Design review of a nanobody against a Bacteroidales nucleotidyltransferase domain-containing protein

Target, a nucleotidyltransferase domain-containing protein from Bacteroidales: MNNNHYCKTNTMKPQKNEQFLKQIKDTVTKTDPSAKIYLFGSRARGDAREDSDWDFLILDRHSKIPLEIQRKYRYPLYEIEWETGQVISTVIVSESKWEDPVFQVTPFFENIKKEGIIL

Starting nanobody, numbered sequentially along the chain: QVKLEESGGGLVQAGGSLRLSCAASGRTFSIHSMGWFRQTPGKERELVAAINLEFGDTHYADSVKGRFTISRDNAKSTVYLQMNSLKPEDTAVYYCAALISRGGYSYWGPGTQVTVSS

Predicted structure:
């Protein structure tokens, strides 16, 4: 009598994905209304599987982003993970680093510009 | 596939302590987060504590903050729940759960009984 898994992946219905993304945007905006959030990765490209992670970039207004600030974004998102069964991965970057010319030549920056979807 | 096994439950007097362990086996590399839920008869499971394995961030239910601590053993894919200052209302079956990256599954263990007597 072992629970091998509880699959909580819902069907690929667009309305459910829209509700999930709205929940994510509302949660991030509640943490900091000036934050910008992008969906990227397979969910943004349109080639995700039902079990694919949800990858988000959060741009924060502070020039330095210590663990305390990172946790303010991540903690409410962890609650959404457990509520929905969806894995949420975040990359949190300061706006000043995002505007740094050295950062702007990285593959990560180029991928976000190519495929990222602002929420 | 991931398999979870809880241990460490039992009977303890109020004010006492217990330490629960959850050993994960199988494709443990894919585990994104692990957590502890508890359930009393006739009620829904409630999240007690969780840990994100990438960042080490922890989360606790308000009812256990300051009394319970979740931790991990990186070498063995094991998480622990240290339960201090136990109260009769902590009596429940405690379940370990895992969220699996790129697997789309939540895995649950069979549960371990914790009983806190007055």
């Amino acid at each position: 009598m072992n629970n091998n898994h509880y699959c909580k992946t819902n069907t690929m219905k667009p309305q459910k994905n829209e509700q999930f993304l709205k929940q994510i945007k509302d949660t991030v905006t509640k943490t900091d209304p000036s934050a910008k959030i992008y969906l990227f990765g397979s969910r943004a490209r349109g080639d995700a599987r039902e079990d694919s992670d949800w990858d988000f970039l959060i741009l924060d207004r502070h020039s330095k982003i210590p663990l305390e600030i990172q946790r303010k974004y991540r903690y409410p998102l962890y609650e959404i993970e457990w509520e929905t069964g969806q894995v949420i991965s975040t990359v949190i970057v300061s706006e000043s680093k995002w505007e740094d010319p050295v950062f702007q030549v990285t593959p990560f920056f180029e991928n976000i510009k190519k495929e990222g979807i602002i929420l | 596939q991931v398999k979870l096994e809880e241990s460490g439950g039992g009977l303890v007097q109020a004010g006492g302590s217990l330490r629960l362990s959850c050993a994960a086996s199988g494709r443990t590399f894919s585990i994104h987060s692990m957590g502890w839920f508890r359930q009393t008869p006739g009620k829904e499971r409630e999240l007690v504590a969780a840990i994100n394995l990438e960042f080490g961030d922890t989360h606790y239910a308000d009812s256990v903050k300051g009394r319970f601590t979740i931790s991990r053993d990186n070498a063995k894919s094991t998480v622990y729940l240290q339960m201090n200052s136990l109260k009769p209302e902590d009596t429940a079956v405690y379940y370990c759960a895992a969220l699996i990256s790129r697997g789309g599954y939540s895995y649950w263990g069979p549960g371990t009984q914790v009983t806190v007597s007055s």

All structures and binding outcomes here are computer predictions, and none was measured.

The predicted effect of G104Y on affinity was detrimental. In the binder's CDR3, G104 had only brushed the target's K8, T9 and D51, whereas the tyrosine rested against D51 and made a backbone hydrogen bond with T9. Nearby, binder Y105 traded target H5 for Y6, and binder W108 lost Y6. That rearrangement may have cost more than the new contacts supplied, and the starting design remained the current lead.

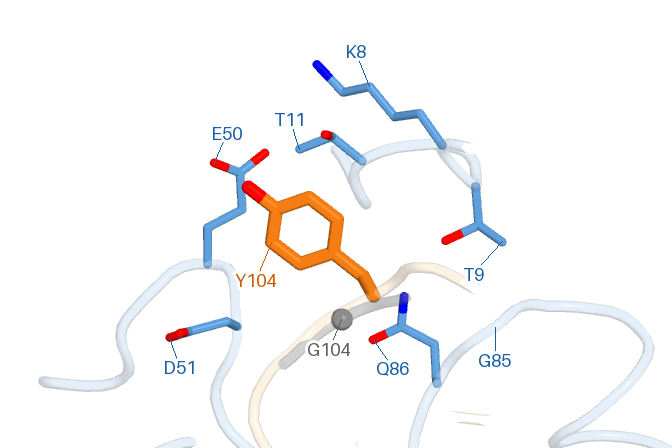
G104Y, with the old side chain in gray, the new one in orange and target residues, including K8, T9 and D51, in blue. Throughout, dashed lines are the polar contacts of just the one model drawn; the text follows the consensus of the predictions, so the two can differ.

S106T was flagged as probably binding more tightly than the current lead. In CDR3, S106 had lain against target Y6 and shared a backbone hydrogen bond with it. The threonine gave up both and lightly touched target W82 and G85 instead. Binder S101 also lost its hydrogen bond to target D53, and binder Y105 and Y107 left target H5. These losses did not explain the gain, although they suggested that CDR3 had shifted from the target's N-terminal segment toward W82. The change was kept.

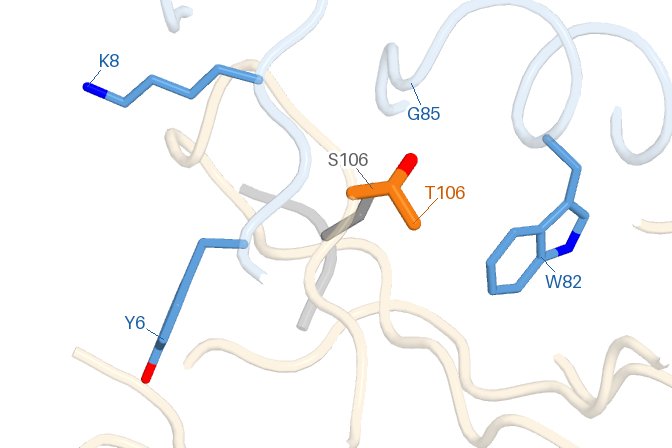
S106T with target Y6, K8, W82 and G85.

With Y105R introduced next, the predicted verdict for binding was improvement. The CDR3 tyrosine had by then been only skimming target G85. The arginine made a backbone hydrogen bond with G85 and leaned on target T9, while binder G104 gained a backbone hydrogen bond to target Q86. No salt bridge appeared, so the benefit plausibly came from seating CDR3 more closely along this target loop. The variant became the current lead.

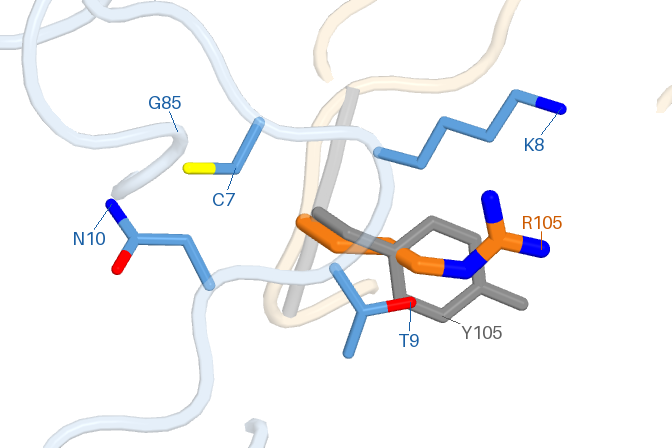
Y105R with target residues including T9 and G85.

Judged against the current lead, the S33A variant's predicted hold on the target was far looser. S33, in CDR1, had sat against target W82, and with alanine there no reliable complex could be modelled. The change removed only a hydroxyl, which may have supported the local shape of the binder, but the contacts did not account for so large a loss. The serine stayed.

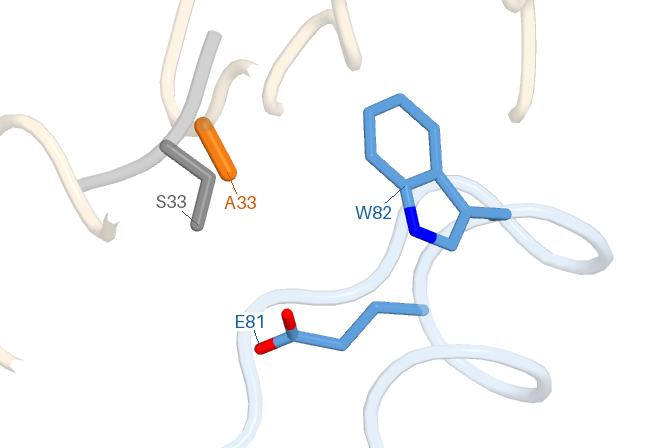
S33A with target E81 and W82.

Versus the current lead, the variant combining G35T and S101Y was predicted to be much the weaker binder. G35 in CDR1 had been just within reach of target W82, and S101 in CDR3 had grazed target D53 and V87. The variant gave no trustworthy bound structure. Both changes added bulk close to the target, so crowding was possible, but neither could be blamed individually. Both were dropped.

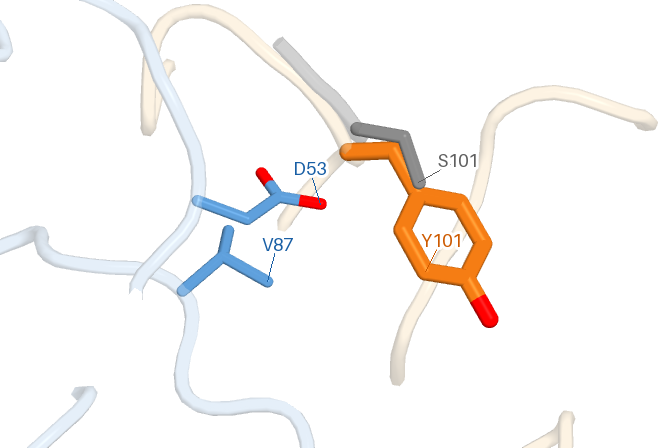
S101Y with target D53 and V87.

For N52Y, no real effect on affinity was expected. The CDR2 asparagine had rested on Y78 in a target helix, and the tyrosine kept that contact while adding a hydrogen bond to target W82. Meanwhile, binder S33 lost touch with W82 and binder G104 lost its bond to target Q86. The position evidently had room for a ring, with gains and losses perhaps cancelling. The current lead kept N52.

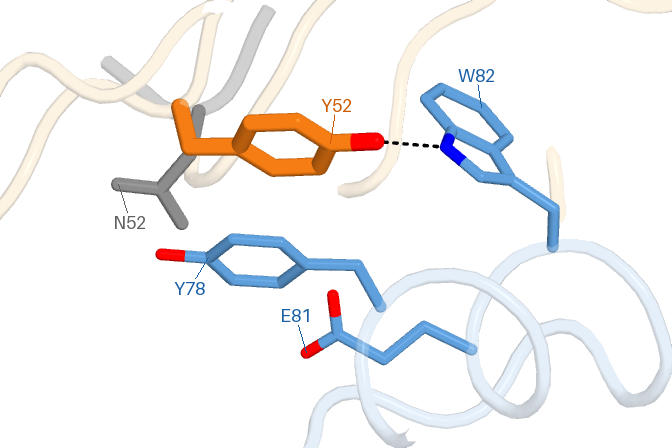
N52Y with target Y78, E81 and W82.

S101G was flagged as probably binding far more loosely than the current lead. Like the serine, the glycine made only glancing contact with target D53 and V87. The differences lay elsewhere: binder G104 and R105 lost their backbone hydrogen bonds to target Q86 and G85, and a new hydrogen bond from binder H59 to target E79 did not compensate. Glycine allows more backbone conformations, so it may have loosened the part of CDR3 that followed the target loop. The change was discarded.

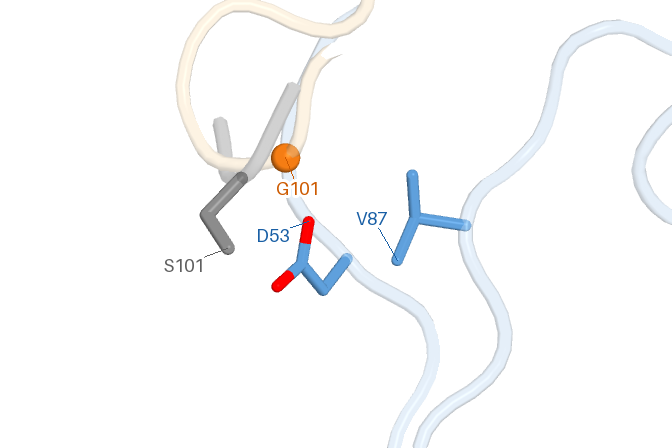
S101G with target D53 and V87.

When R102G and T106K were introduced together in CDR3, the predicted verdict was improved binding. R102 had made a backbone hydrogen bond to target D53, but had also held its positive charge near target R49. Glycine preserved the bond and removed the likely repulsion. At 106, where threonine had scarcely reached target W82 and G85, the longer lysine lay against W82 and hydrogen-bonded to its backbone. Either change could have supplied the gain, and neither was tested alone. Both entered the current lead.

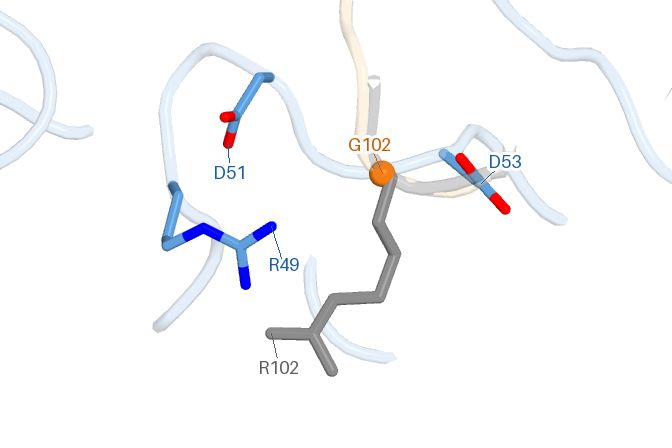
R102G with target R49, D51 and D53.

Compared with the current lead, the variant carrying G35S and I100L had a far looser predicted grip. Binder G35 had lain at the edge of target W82, and I100 in CDR3 had lightly touched target D53 and V87. No dependable binding pose emerged. This was the second large loss involving a side chain at 35, consistent with little spare room beside W82. Each had included another change, however, and the altered branching at 100 could also have been responsible here. Neither change was retained.

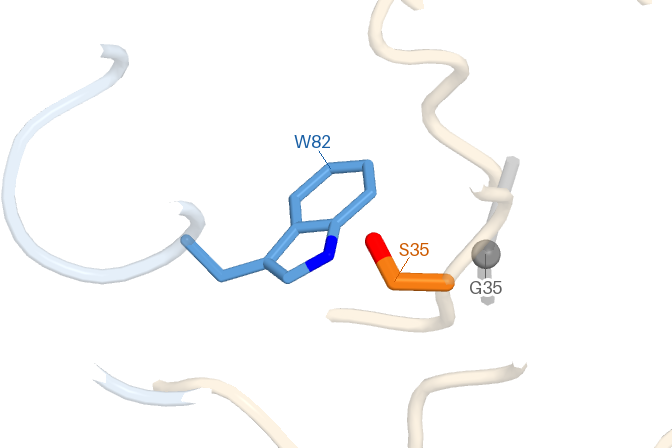
G35S with target W82.

Against the current lead, the variant pairing D57G with G102D was probably a much weaker binder. D57, in CDR2, had formed a salt bridge with target R71, nestled against target Y75 and Y78, and hydrogen-bonded to Y78. Binder G102 had bonded through its backbone to target D53. The variant could not be placed on the target with confidence. Glycine removed the side chain at 57, while aspartate at 102 would have brought negative charge near target D51 and D53. Either could have done the damage, and the pair was rejected.

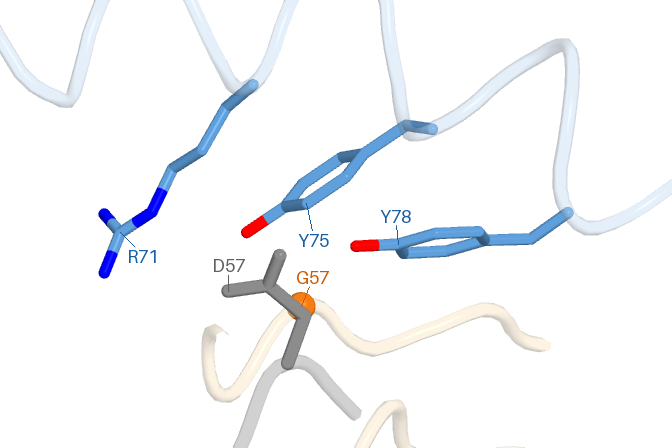
D57G with target R71, Y75 and Y78.

The computed effect of L99F on affinity was strongly detrimental. L99, in CDR3, had fitted against target E81, W82 and G85, where a helix gave way to a loop. With phenylalanine, no credible complex was obtained. The larger, rigid ring was still hydrophobic, which suggested that this site depended on shape as well as nonpolar character. Leucine was retained.

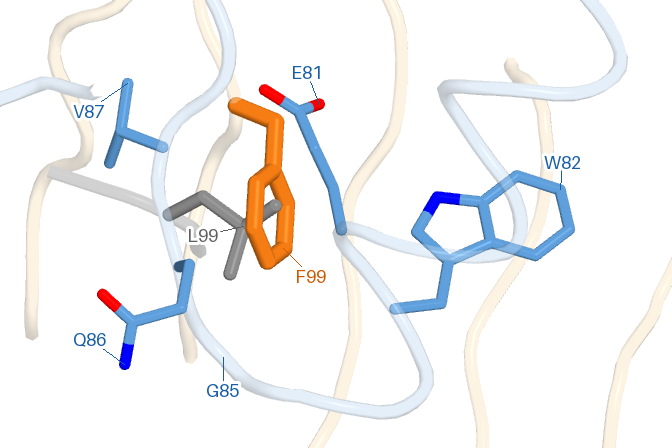
L99F with target E81, W82, G85, Q86 and V87.

L99A was flagged as probably a far looser binder than the current lead. Alanine removed most of the side chain that had met target E81, W82 and G85, and the bound arrangement again became too uncertain to read. With single changes in both directions faring badly, the likely explanation was a close fit that phenylalanine overfilled and alanine left partly empty. The current lead was unchanged.

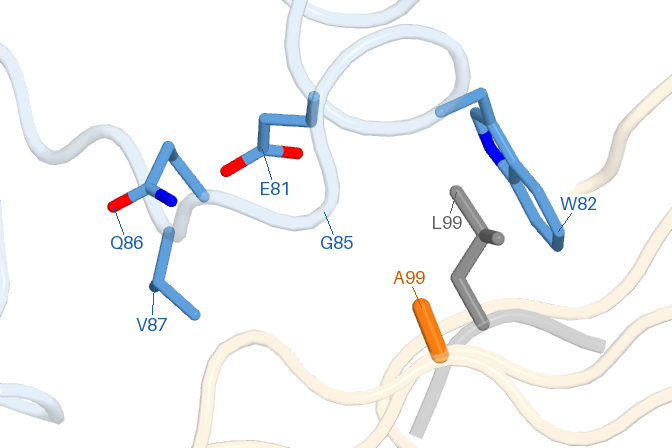
L99A with target E81, W82, G85, Q86 and V87.

With D57N and L99M introduced together, the predicted verdict was severe impairment. Asparagine kept roughly the shape of binder D57 but lacked the charge for its salt bridge with target R71. Methionine offered a flexible, unbranched chain where leucine had met target E81, W82 and G85. Conservative as both changes looked, no reliable pose resulted, and their effects could not be separated. Both were set aside.

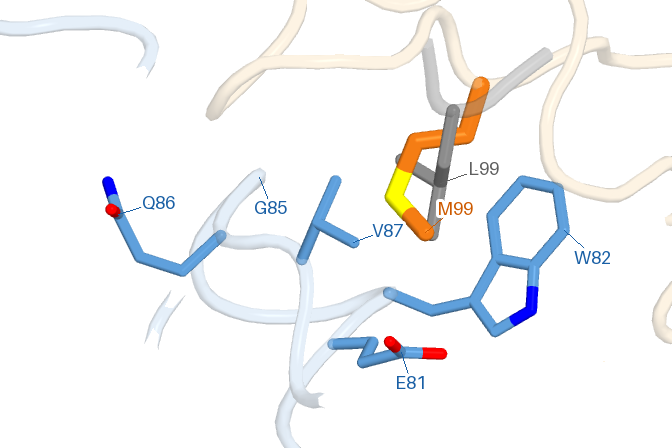
L99M with target E81, W82, G85, Q86 and V87.

Judged against the current lead, the variant with D57S and L99I had a much looser modelled hold on the target. Serine was shorter than the binder's aspartate and could not replace its charge pairing with target R71. Isoleucine matched leucine in size but branched nearer the backbone, which may have spoiled the fit against target W82. There was no convincing complex to show which mattered more, so D57 and L99 both stayed.

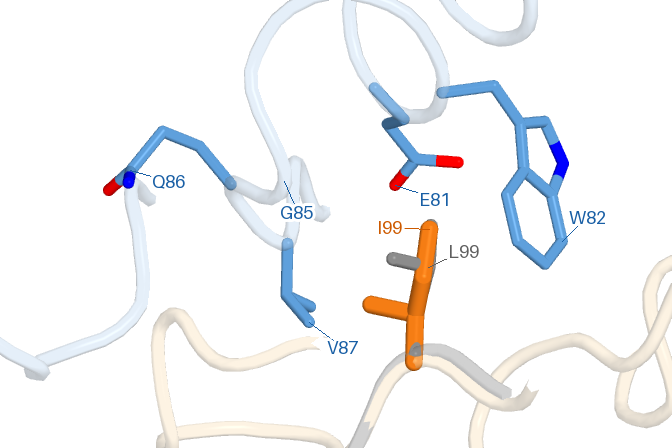
L99I, with the variant laid onto the earlier design's pose, beside target E81, W82, G85, Q86 and V87.

Versus the current lead, the G102W variant was predicted to be the weaker binder by a wide margin. The tryptophan kept the backbone hydrogen bond to target D53 and added contact with target D51 and D53, while binder G104 lost its bond to target Q86. A rigid, largely nonpolar ring may have suited this acidic loop poorly or displaced CDR3. The lost bond alone was an unlikely explanation, since N52Y had shed it without an evident penalty. Glycine was kept.

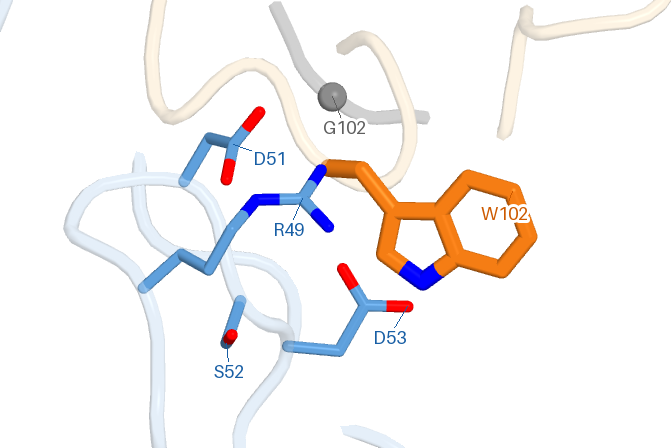
G102W with target R49, D51, S52 and D53.

The expected effect of S33R on affinity was heavily detrimental. Where the CDR1 serine had simply touched target W82, arginine lay against E81 and W82, formed a salt bridge with E81 and hydrogen-bonded to the backbone of target I88. Binder S101 also regained its hydrogen bond to target D53, but binder H32 lost its own to E81. Arginine may have competed with H32 or been costly to bury, though the added contacts gave little warning of the result. Taken with S33A, this suggested a need for both small size and polarity at 33. The change was not adopted.

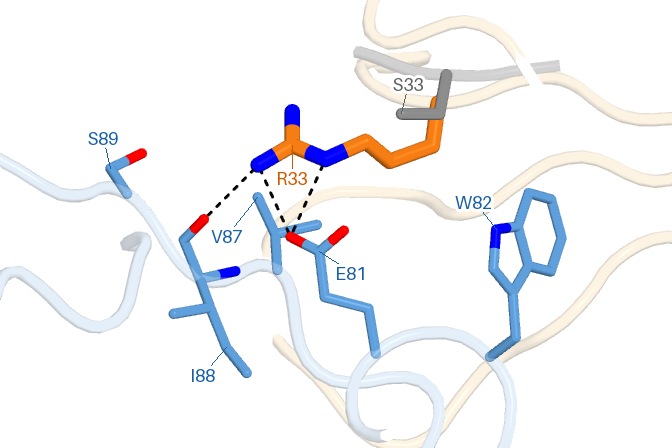
S33R with target E81, W82, V87, I88 and S89.

T58M was flagged as probably indistinguishable in binding from the current lead. The CDR2 threonine had made only marginal contact with target Y75, and the methionine variant made a backbone hydrogen bond to it. Because that bond used the main chain, the side chain at 58 probably mattered little. The current lead kept threonine.

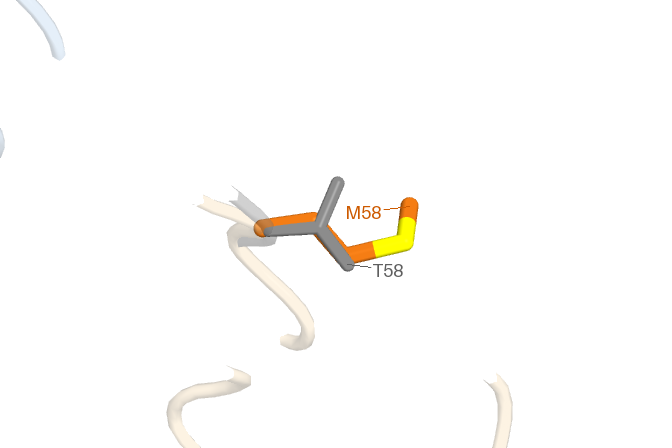
T58M, with no target residue close enough to be drawn.

The best design overall was the variant that added R102G and T106K to the earlier gains, leaving it different from the start by R102G, Y105R and S106K. It had a confidently modelled interface and was predicted to bind far better than the starting nanobody.

Final nanobody: QVKLEESGGGLVQAGGSLRLSCAASGRTFSIHSMGWFRQTPGKERELVAAINLEFGDTHYADSVKGRFTISRDNAKSTVYLQMNSLKPEDTAVYYCAALISGGGRKYWGPGTQVTVSS

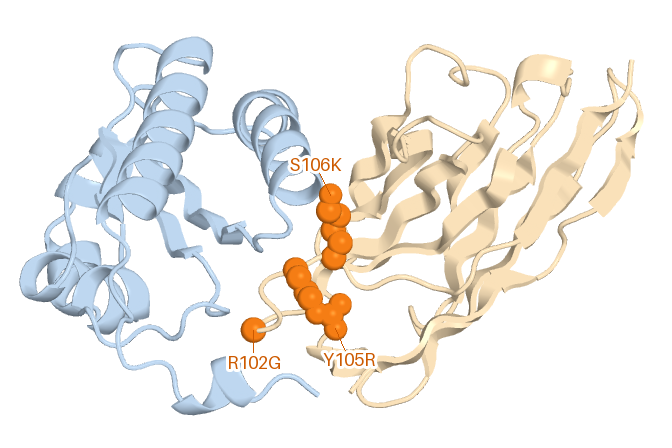
The whole final complex, with the target in pale blue, the binder in pale orange and the side chains that differ from the start as orange spheres.

Overall, the predictions favored a binder built around target W82, which was surrounded by binder S33, F37, L47, A50, A97, L99 and K106. The clearest side-chain preferences were the small, polar serine at 33 and the medium-sized, aliphatic leucine at 99, with binder H32 hydrogen-bonding to target E81 alongside them. On the helical surface formed by target R71, R74, Y75 and Y78, the favored designs kept an acidic D57 facing R71 and an aromatic F55 against R74, while 52 and 58 tolerated the larger residues tried. The case for D57, G35 and I100 was less certain, because each had been changed only as part of a pair.

In CDR3, the predictions favored backbone hydrogen bonds from binder 102, 104 and 105 to target D53, Q86 and G85, respectively. The best arrangement had serine at 101, glycines at 102 and 104, arginine at 105 and a long lysine at 106 reaching W82, and it did without the original contacts to target residues N3 through C7. The predictions argued against resizing 33 or 99, putting glycine at 101, or placing large aromatics at 102 or 104, even where a substitution offered new contacts of its own.